# Minibinder mutations against a Staphylococcus family X DNA polymerase

The target is a DNA polymerase X family protein from Staphylococcus, possibly a single domain of it.

Target sequence: MTKKDVIKLLEQIATYMELKGENTFKISAYRKAAQSLELDERPLDEISDVTELKGIGKGVAEVINDYRETGESQYLQQLQEEVPEGLIPLLKIQGLGSKKIAKLYKELNIVDKASLQVACENGKVSELSGFAKKRNKTY

Starting binder sequence: MRRRRSSSSEYRELRNAVRWMIEDFGIELNEDEEELYREFVRAVSSGDRREVRRVARRVWRMLSRKLAPFYSREELEEMERDFMALVE

Structure prediction before any mutation:
Amino acid sequence: MTKKDVIKLLEQIATYMELKGENTFKISAYRKAAQSLELDERPLDEISDVTELKGIGKGVAEVINDYRETGESQYLQQLQEEVPEGLIPLLKIQGLGSKKIAKLYKELNIVDKASLQVACENGKVSELSGFAKKRNKTY
Amino acid sequence: MRRRRSSSSEYRELRNAVRWMIEDFGIELNEDEEELYREFVRAVSSGDRREVRRVARRVWRMLSRKLAPFYSREELEEMERDFMALVE
């Protein structure tokens, strides 16, 4: 298990949390923990207590330690069960990050590419803040 | 007999947000800041909207100063809007 594996886990958790509309402060904590690990020069096996790093508290550390001990994250698995499967392919669309997709899901009940296409054609997407007006935009 | 918990659950997200910022970022509080945090917990538990608003603003000022090394101004402004929305 490498530091990259842990960083990828934390970023993936943050992505799924954002898609489901989780508390923004909790999402930010996971992203900063990944950043703190990336900035630390030590390999993972030289970091026995991850709470030594700025920005990594007990909650995030518990998730990291469970992953290090078992090779799996039950928290991530739970998040994956809670997010509509149709949202995941949208992450591959250029210009759509997890924050924008979460807004589409929450505000317009977009759960897949088909529902996104319909909302774009009806002009509903351009009415949301943070989205550019596109007359014939295809996602 | 059974007490309604509506005012306590009304501020659950606000209470959780403050707790997560302190615990998940590893923020260290000095003595005065810990007292402010205890005052915040009491205000939330009381359900007094005026008191919660007053104390929550003080809590946000303290937290935003500690978070400033990790976030851009634009990110902190967005976080402030999200935080204050929980107070309403």
């Amino acid at each position: 298990m490498t530091k990259k594996d842990v960083i990828k886990l934390l970023e993936q958790i943050a992505t799924y949390m954002e898609l489901k509309g989780e508390n923004t402060f909790k999402i930010s904590a996971y992203r900063k923990a990944a950043q703190s690990l990336e900035l630390d020069e030590r390999p993972l096996d030289e970091i026995s207590d991850v709470t030594e790093l700025k920005g990594i508290g007990k909650g995030v550390a518990e998730v990291i330690n469970d992953y290090r001990e078992t090779g799996e994250s039950q928290y991530l698995q739970q998040l994956q069960e809670e997010v509509p499967e149709g949202l995941i392919p949208l992450l591959k669309i250029q210009g759509l990050g997890s924050k924008k997709i979460a807004k589409l899901y929450k505000e317009l009940n977009i759960v897949d590419k088909a529902s996104l296409q319909v909302a774009c054609e009806n002009g509903k997407v351009s009415e949301l803040s943070g989205f550019a007006k596109k007359r014939n935009k295809t996602y | 007999m059974r007490r309604r918990r509506s005012s306590s659950s009304e501020y659950r997200e606000l209470r959780n947000a403050v707790r997560w910022m302190i615990e998940d970022f590893g923020i260290e509080l000095n003595e005065d800041e810990e007292e402010l945090y205890r005052e915040f917990v009491r205000a939330v538990s009381s359900g007094d909207r005026r008191e919660v608003r007053r104390v929550a603003r003080r809590v946000w000022r303290m937290l935003s100063r500690k978070l400033a090394p990790f976030y851009s101004r634009e990110e902190l402004e967005e976080m402030e809007r999200d935080f204050m929305a929980l107070v309403e």

All structures and binding outcomes described here are computed predictions, not measurements.

Trial 1. A17->E + E23->N is predicted to bind worse than the starting design, which remains the incumbent, the best design so far. In the binder's first helix, A17 rests against target F25, while E23 only grazes target G57 and K58. The variant has no reliable pose. A charged glutamate beside an aromatic ring is a plausible cost, though the two mutations are not separated.

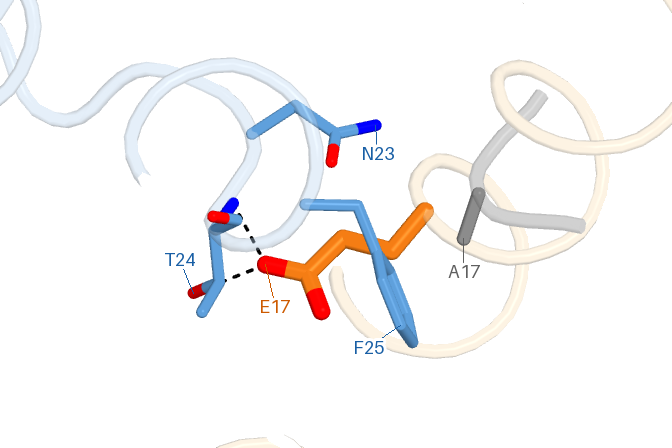
The A17->E site with target N23, T24 and F25, showing the old side chain in gray, the new one in orange and the target's residues in blue. Dashes in these pictures mark polar contacts in a single prediction; the text counts only contacts that most of the models share.

Trial 2. D24->Y + F25->K scores below the incumbent. Binder D24, in helix 1, hydrogen bonds to the backbone of target G57 and G59 and lies against V60. The next binder residue, F25, sits in a loop, contacts target S28, A29 and K32, and forms a backbone hydrogen bond with G55. The variant cannot be placed with confidence. The new lysine may be unwelcome so near target K32, but the tyrosine could also contribute.

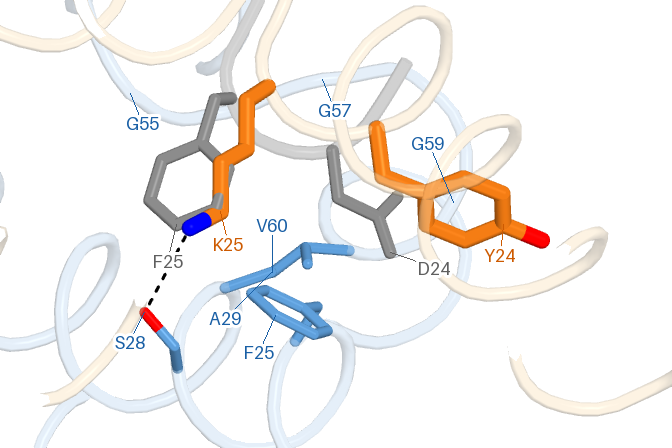
D24->Y + F25->K, with target F25, S28, A29, G55, G57, G59 and V60.

Trial 3. G26->R scores level with the incumbent and is not kept. The binder's loop glycine hardly reaches target G57, and the arginine only brushes target T51. Nearby, binder W20 gains packing on target F25 and A29, while binder F25 loses target S28 and K32. Position 26 appears to lie at the rim, where a long side chain finds little to do.

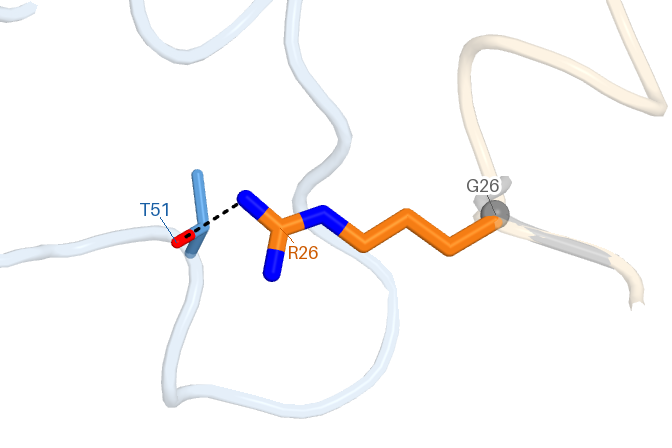
G26->R near target T51, with the old binder laid onto the new pose.

Trial 4. A17->Y + D24->E + F25->Q + F70->M leaves predicted binding about the same, and the incumbent stays. The pose shifts. Binder Y17 reaches target N23 as well as F25, and E24 hydrogen bonds to the backbone of target G57, G59 and V60, whose amide groups can suit a carboxylate. Binder Q25 trades the phenylalanine's contacts for packing on target F25. In helix 3, M70 keeps the backbone hydrogen bond to target K32 and the contact with K54, but no longer packs on K32. Gains and losses seem to cancel.

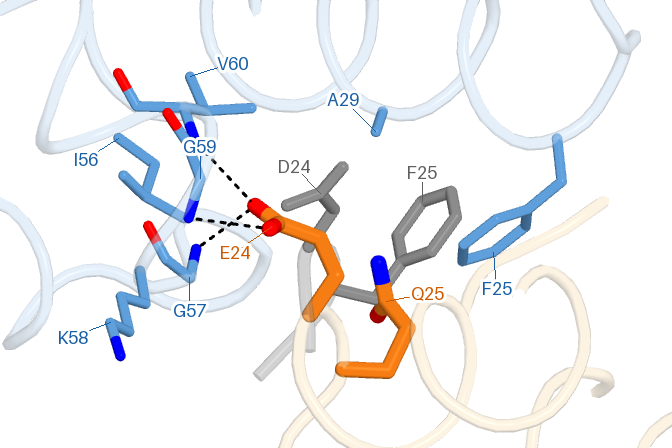
D24->E + F25->Q, with target F25, A29 and the stretch from I56 to V60.

Trial 5. With A17->F + F70->Y + Y71->R + E78->I, the binder is predicted to bind worse. In the incumbent, binder F70 and the loop residue Y71 both lie against target K32, and E78, in helix 4, forms a salt bridge with target K99. No dependable pose emerges for the variant. Arginine would bring positive charge close to K32, and isoleucine cannot form the salt bridge. Either could hurt, as could the new rings at 17 and 70.

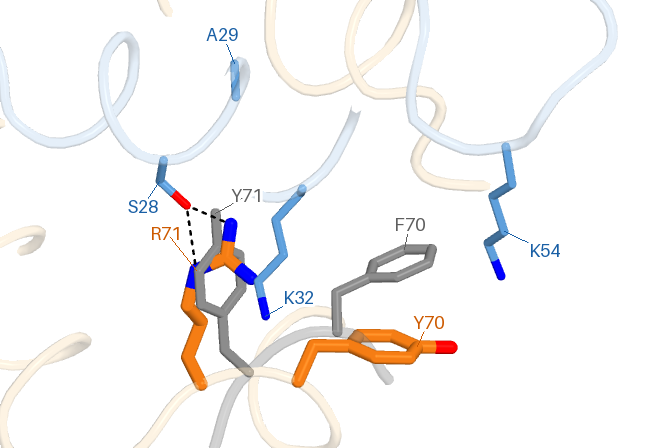
F70->Y + Y71->R, with target S28, A29, K32 and K54.

Trial 6. E23->W + D24->L + M79->W + D82->Q scores on a par with the incumbent and is set aside. Binder W23 now lies on target K58 and G59, with a backbone hydrogen bond to K58. Binder L24 keeps the backbone bond to target G57 and trades the bond to G59 for wider packing. In helix 4, W79 adds target S28 to the methionine's contact with F25, and Q82 hydrogen bonds to target T24, which the aspartate only skims. Binder F25 loses its bond to target G55. The added contact brings no clear predicted benefit.

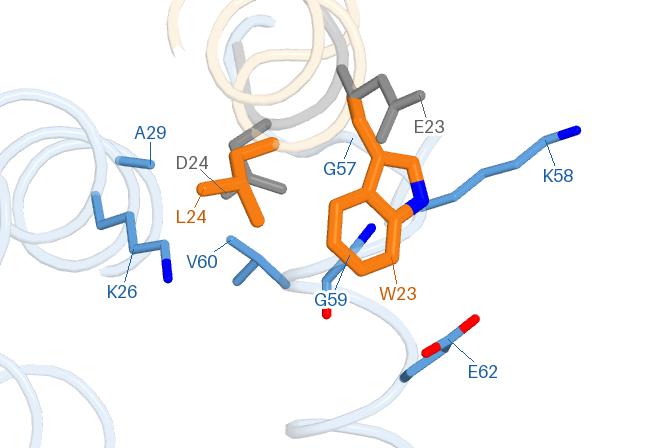
D24->L + E23->W, with target K26, A29, G57, K58, G59, V60 and E62.

Trial 7. D24->S + M79->F is predicted to bind better and becomes the incumbent. Binder S24 retains only the backbone hydrogen bond with target G57. Binder F79 covers target T24, F25 and S28, where methionine touches only F25. Binder W20 gains target F25 and A29, and Y71 bonds to the backbone of target S28, while binder F25 loses S28, K32 and G55. A ring at 79 may fit the surface around target F25 better, and serine may let helix 1 settle differently, but neither mutation is tested alone.

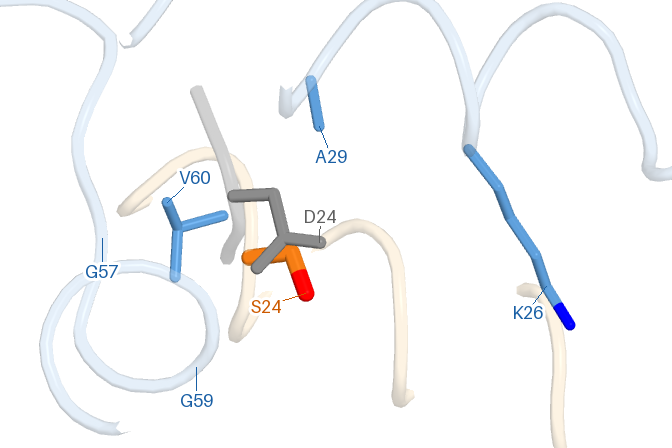
D24->S, with target K26, A29, G57, G59 and V60.

Trial 8. W20->Q + G26->N + F70->D + Y71->T falls far below the incumbent, and the model finds no trustworthy pose. Three of the binder's aromatic residues become polar together: W20, which covers target F25, K26 and A29; F70, which rests on target K54; and Y71, which lies on target S28 and K32. Losing so much nonpolar surface is the likely cause, although no single mutation can be blamed.

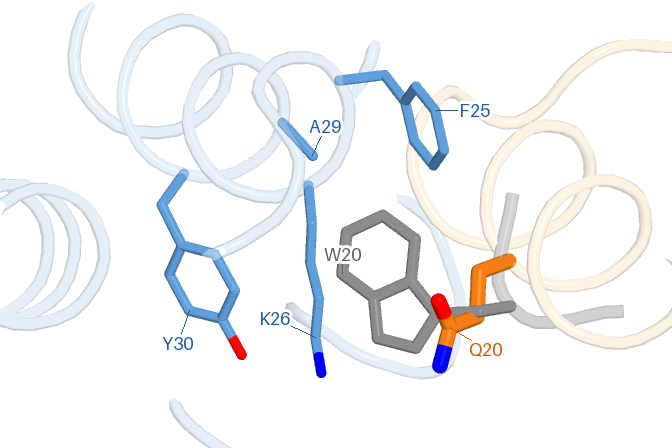
W20->Q, with target F25, K26, A29 and Y30.

Trial 9. M21->Q + E23->Q + F25->V + F70->Q is predicted to bind far worse. In the incumbent, binder M21 contacts target F25, binder F25 contacts target A29, and binder F70 contacts target K54. The variant's placement is uncertain, so its contacts offer no explanation. Polar amides at 21 and 70 and a short valine at 25 would plausibly thin the packing in several places at once.

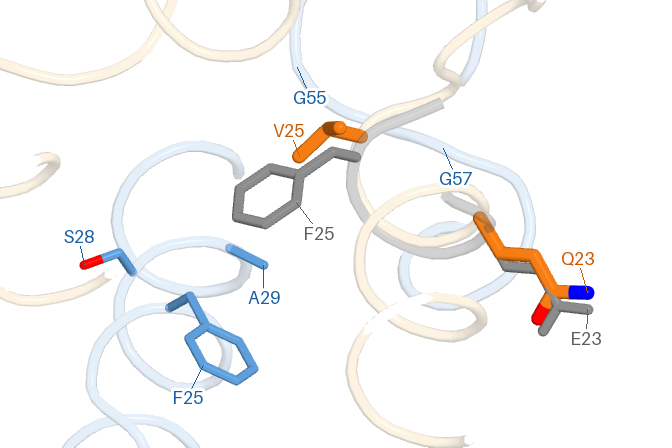
E23->Q + F25->V, with the variant laid onto the earlier design's pose beside target F25, S28, A29, G55 and G57.

Trial 10. A17->T + E23->A scores below the incumbent. Binder T17 still touches target F25, but binder W20 loses its contact with that ring. Binder A23 scarcely reaches target G57 and K58, and the backbone hydrogen bond that E23 makes with K58 in the incumbent is gone. Since alanine has the same backbone groups, this suggests a small displacement of helix 1, which either mutation could cause.

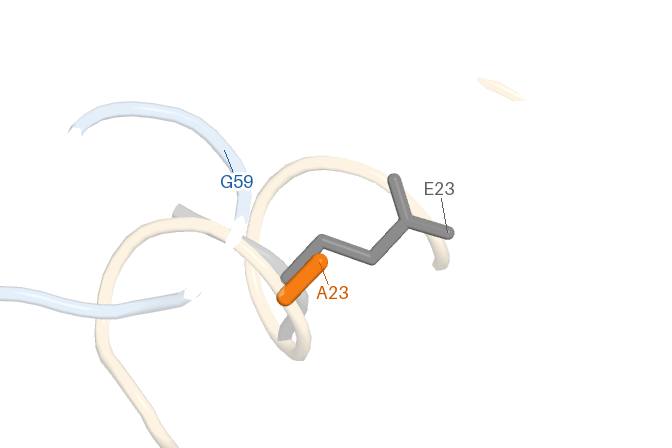
E23->A, with target G59.

Trial 11. For W20->Q + E78->Q, predicted binding is worse. Binder Q20 makes only a glancing contact with target K26, where tryptophan spans F25, K26 and A29. Binder Q78 has no stable partner, giving up both target T24 and the salt bridge with K99. Binder F79 and D82 also lose contacts with target T24, although F83 gains target F25. Glutamine supplies neither a broad ring nor a negative charge, and both losses may matter.

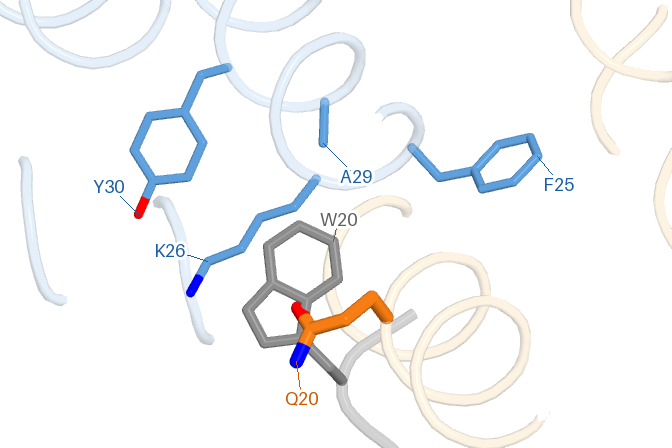
W20->Q, shown against target F25, K26, A29 and Y30.

Trial 12. W20->F + M21->I + E23->N + F70->I scores above the incumbent and replaces it. Binder F20 covers the same target residues as tryptophan, I21 stays on target F25, and I70 keeps both the backbone bond to target K32 and the packing on K54. Binder N23 extends its backbone hydrogen bonding from target K58 to G59, and Y71 gains a bond to target S28. The nonpolar positions remain nonpolar and may simply fit better, with the credit belonging to the set. E23->N also appears in trial 1, which hints that A17->E is the problem there, though the background differs.

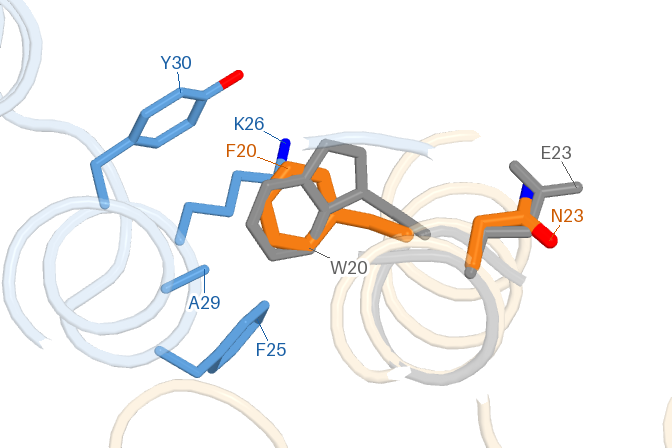
W20->F + E23->N, with target F25, K26, A29 and Y30.

Trial 13. F20->E + I70->Q is predicted to bind far worse. Binder E20 holds on to target K26 but loses F25 and A29. Binder Q70 keeps the isoleucine's contacts and adds packing on target K32 and a hydrogen bond to the backbone of G55. Elsewhere, binder D82 loses target N23 and its bond to the T24 backbone. The contacts point to the missing ring at 20, in line with trials 8 and 11, but a cost from glutamine at 70 is not excluded.

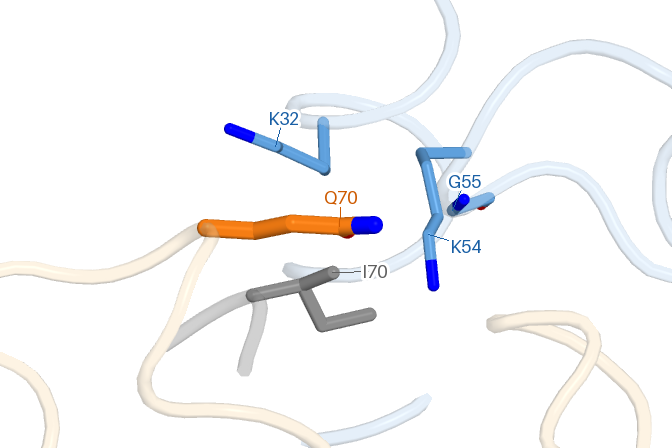
I70->Q, with target K32, K54 and G55.

Trial 14. S24->Y makes little difference to predicted binding and is not carried forward. The tyrosine lies on target A29, G57 and V60 and hydrogen bonds to the G57 backbone, and binder E75 gains a salt bridge with target K32. In exchange, binder N23 loses its bond with target K58, binder F25 leaves target A29, and Y71 loses its bond to the target S28 backbone. Position 24 seems to accept bulk at its neighbors' expense. That tolerance casts some suspicion on F25->K in trial 2.

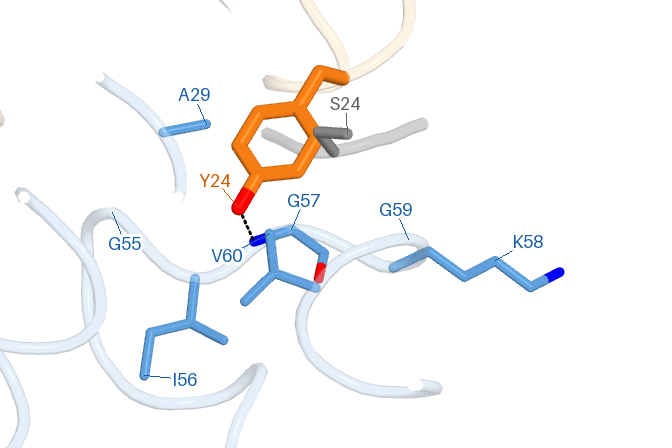
S24->Y, with target A29 and the stretch from G55 to V60.

Trial 15. F20->K + D82->Y scores far below the incumbent, with no credible pose. Lysine removes the ring at binder position 20 and would put a positive charge near target K26. Binder D82 lies against target N23, T24 and F25 and hydrogen bonds to T24, including its backbone, an arrangement that a bulky tyrosine is unlikely to reproduce. Either change could account for the drop.

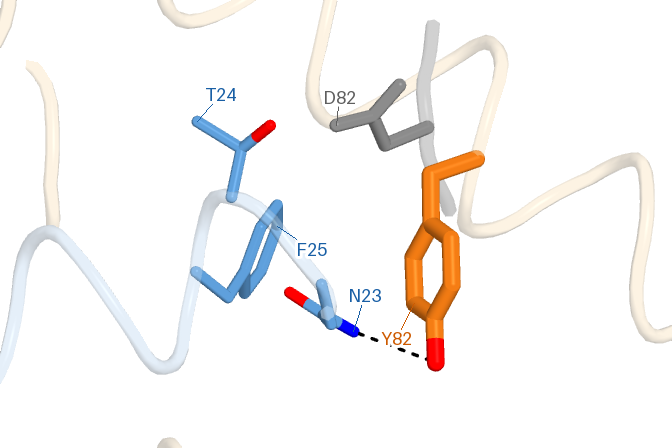
D82->Y, with target N23, T24 and F25.

Trial 16. F25->M is predicted to bind far better and becomes the incumbent. The binder's phenylalanine touches only target A29, whereas methionine reaches both A29 and target F25. Binder I70 gains contact with target G55 and E78 gains a backbone hydrogen bond to target T24, while Y71 loses its bonds to target S28. Here the gain belongs to a single mutation. A flexible, nonpolar chain probably fits toward the target's ring better than a rigid phenyl group. Glutamine reaches that ring in trial 4 but is polar, lysine is charged and valine is shorter, although those were all tried alongside other mutations.

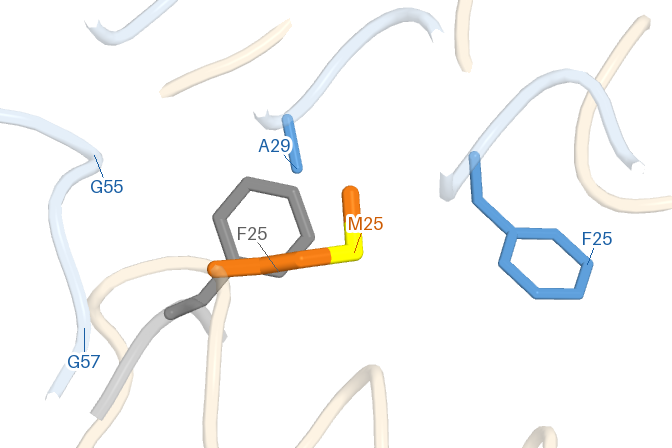
F25->M, with target F25, A29, G55 and G57.

Trial 17. F83->Y scores about even with the incumbent, which stays. Both side chains, in binder helix 4, sit at the very edge of target F25. The added hydroxyl finds no partner on the target, consistent with a peripheral position.

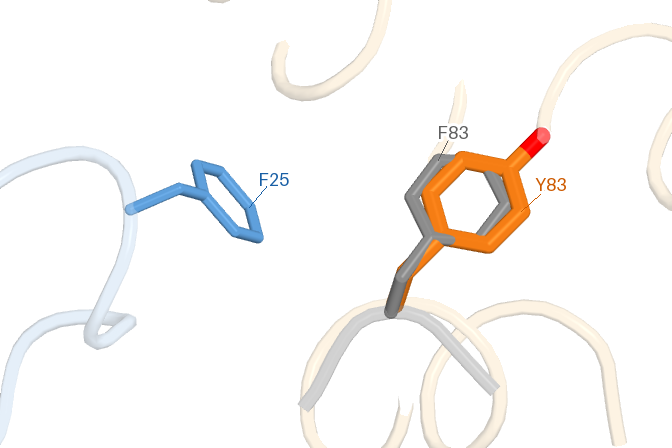
F83->Y, with target F25.

The best design overall is the one from trial 16, carrying W20->F + M21->I + E23->N + D24->S + F25->M + F70->I + M79->F. It is predicted to bind far better than the starting design, and its interface is modelled with confidence.

Final binder sequence: MRRRRSSSSEYRELRNAVRFIINSMGIELNEDEEELYREFVRAVSSGDRREVRRVARRVWRMLSRKLAPIYSREELEEFERDFMALVE

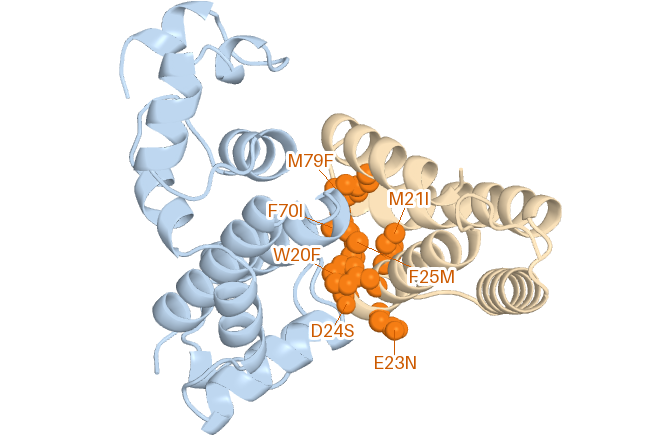
The whole final complex, with the target in pale blue, the binder in pale orange and the side chains that differ from the start as orange spheres.

The predictions favor a binder that surrounds target F25 with nonpolar side chains, here A17, F20, I21, M25 and F79. Binder position 20 does best with an aromatic ring, which in the final design spans target F25, K26, A29 and Y30. Methionine at binder position 25 is the most clearly supported choice, while isoleucine at 21 and phenylalanine at 79 are supported only in combination with other mutations.

Around this core, the predictions favor backbone hydrogen bonds from binder N23 and S24 to target G57, K58 and G59, with a range of side chains tolerated at 24. They also favor a nonpolar residue at binder position 70 against target K32 and K54, with Y71 on target S28 and K32. In helix 4, the best design keeps E78 paired with target K99 and a short polar side chain, D82, bonded to target T24.

The main thing to avoid is a polar or charged residue at binder position 20, since every variant with one is predicted to bind worse. Variants that replace Y71 or E78, or put glutamate at 17, also score lower, though always with other mutations present. Added bulk at 24, arginine at 26 and tyrosine at 83 bring no predicted gain.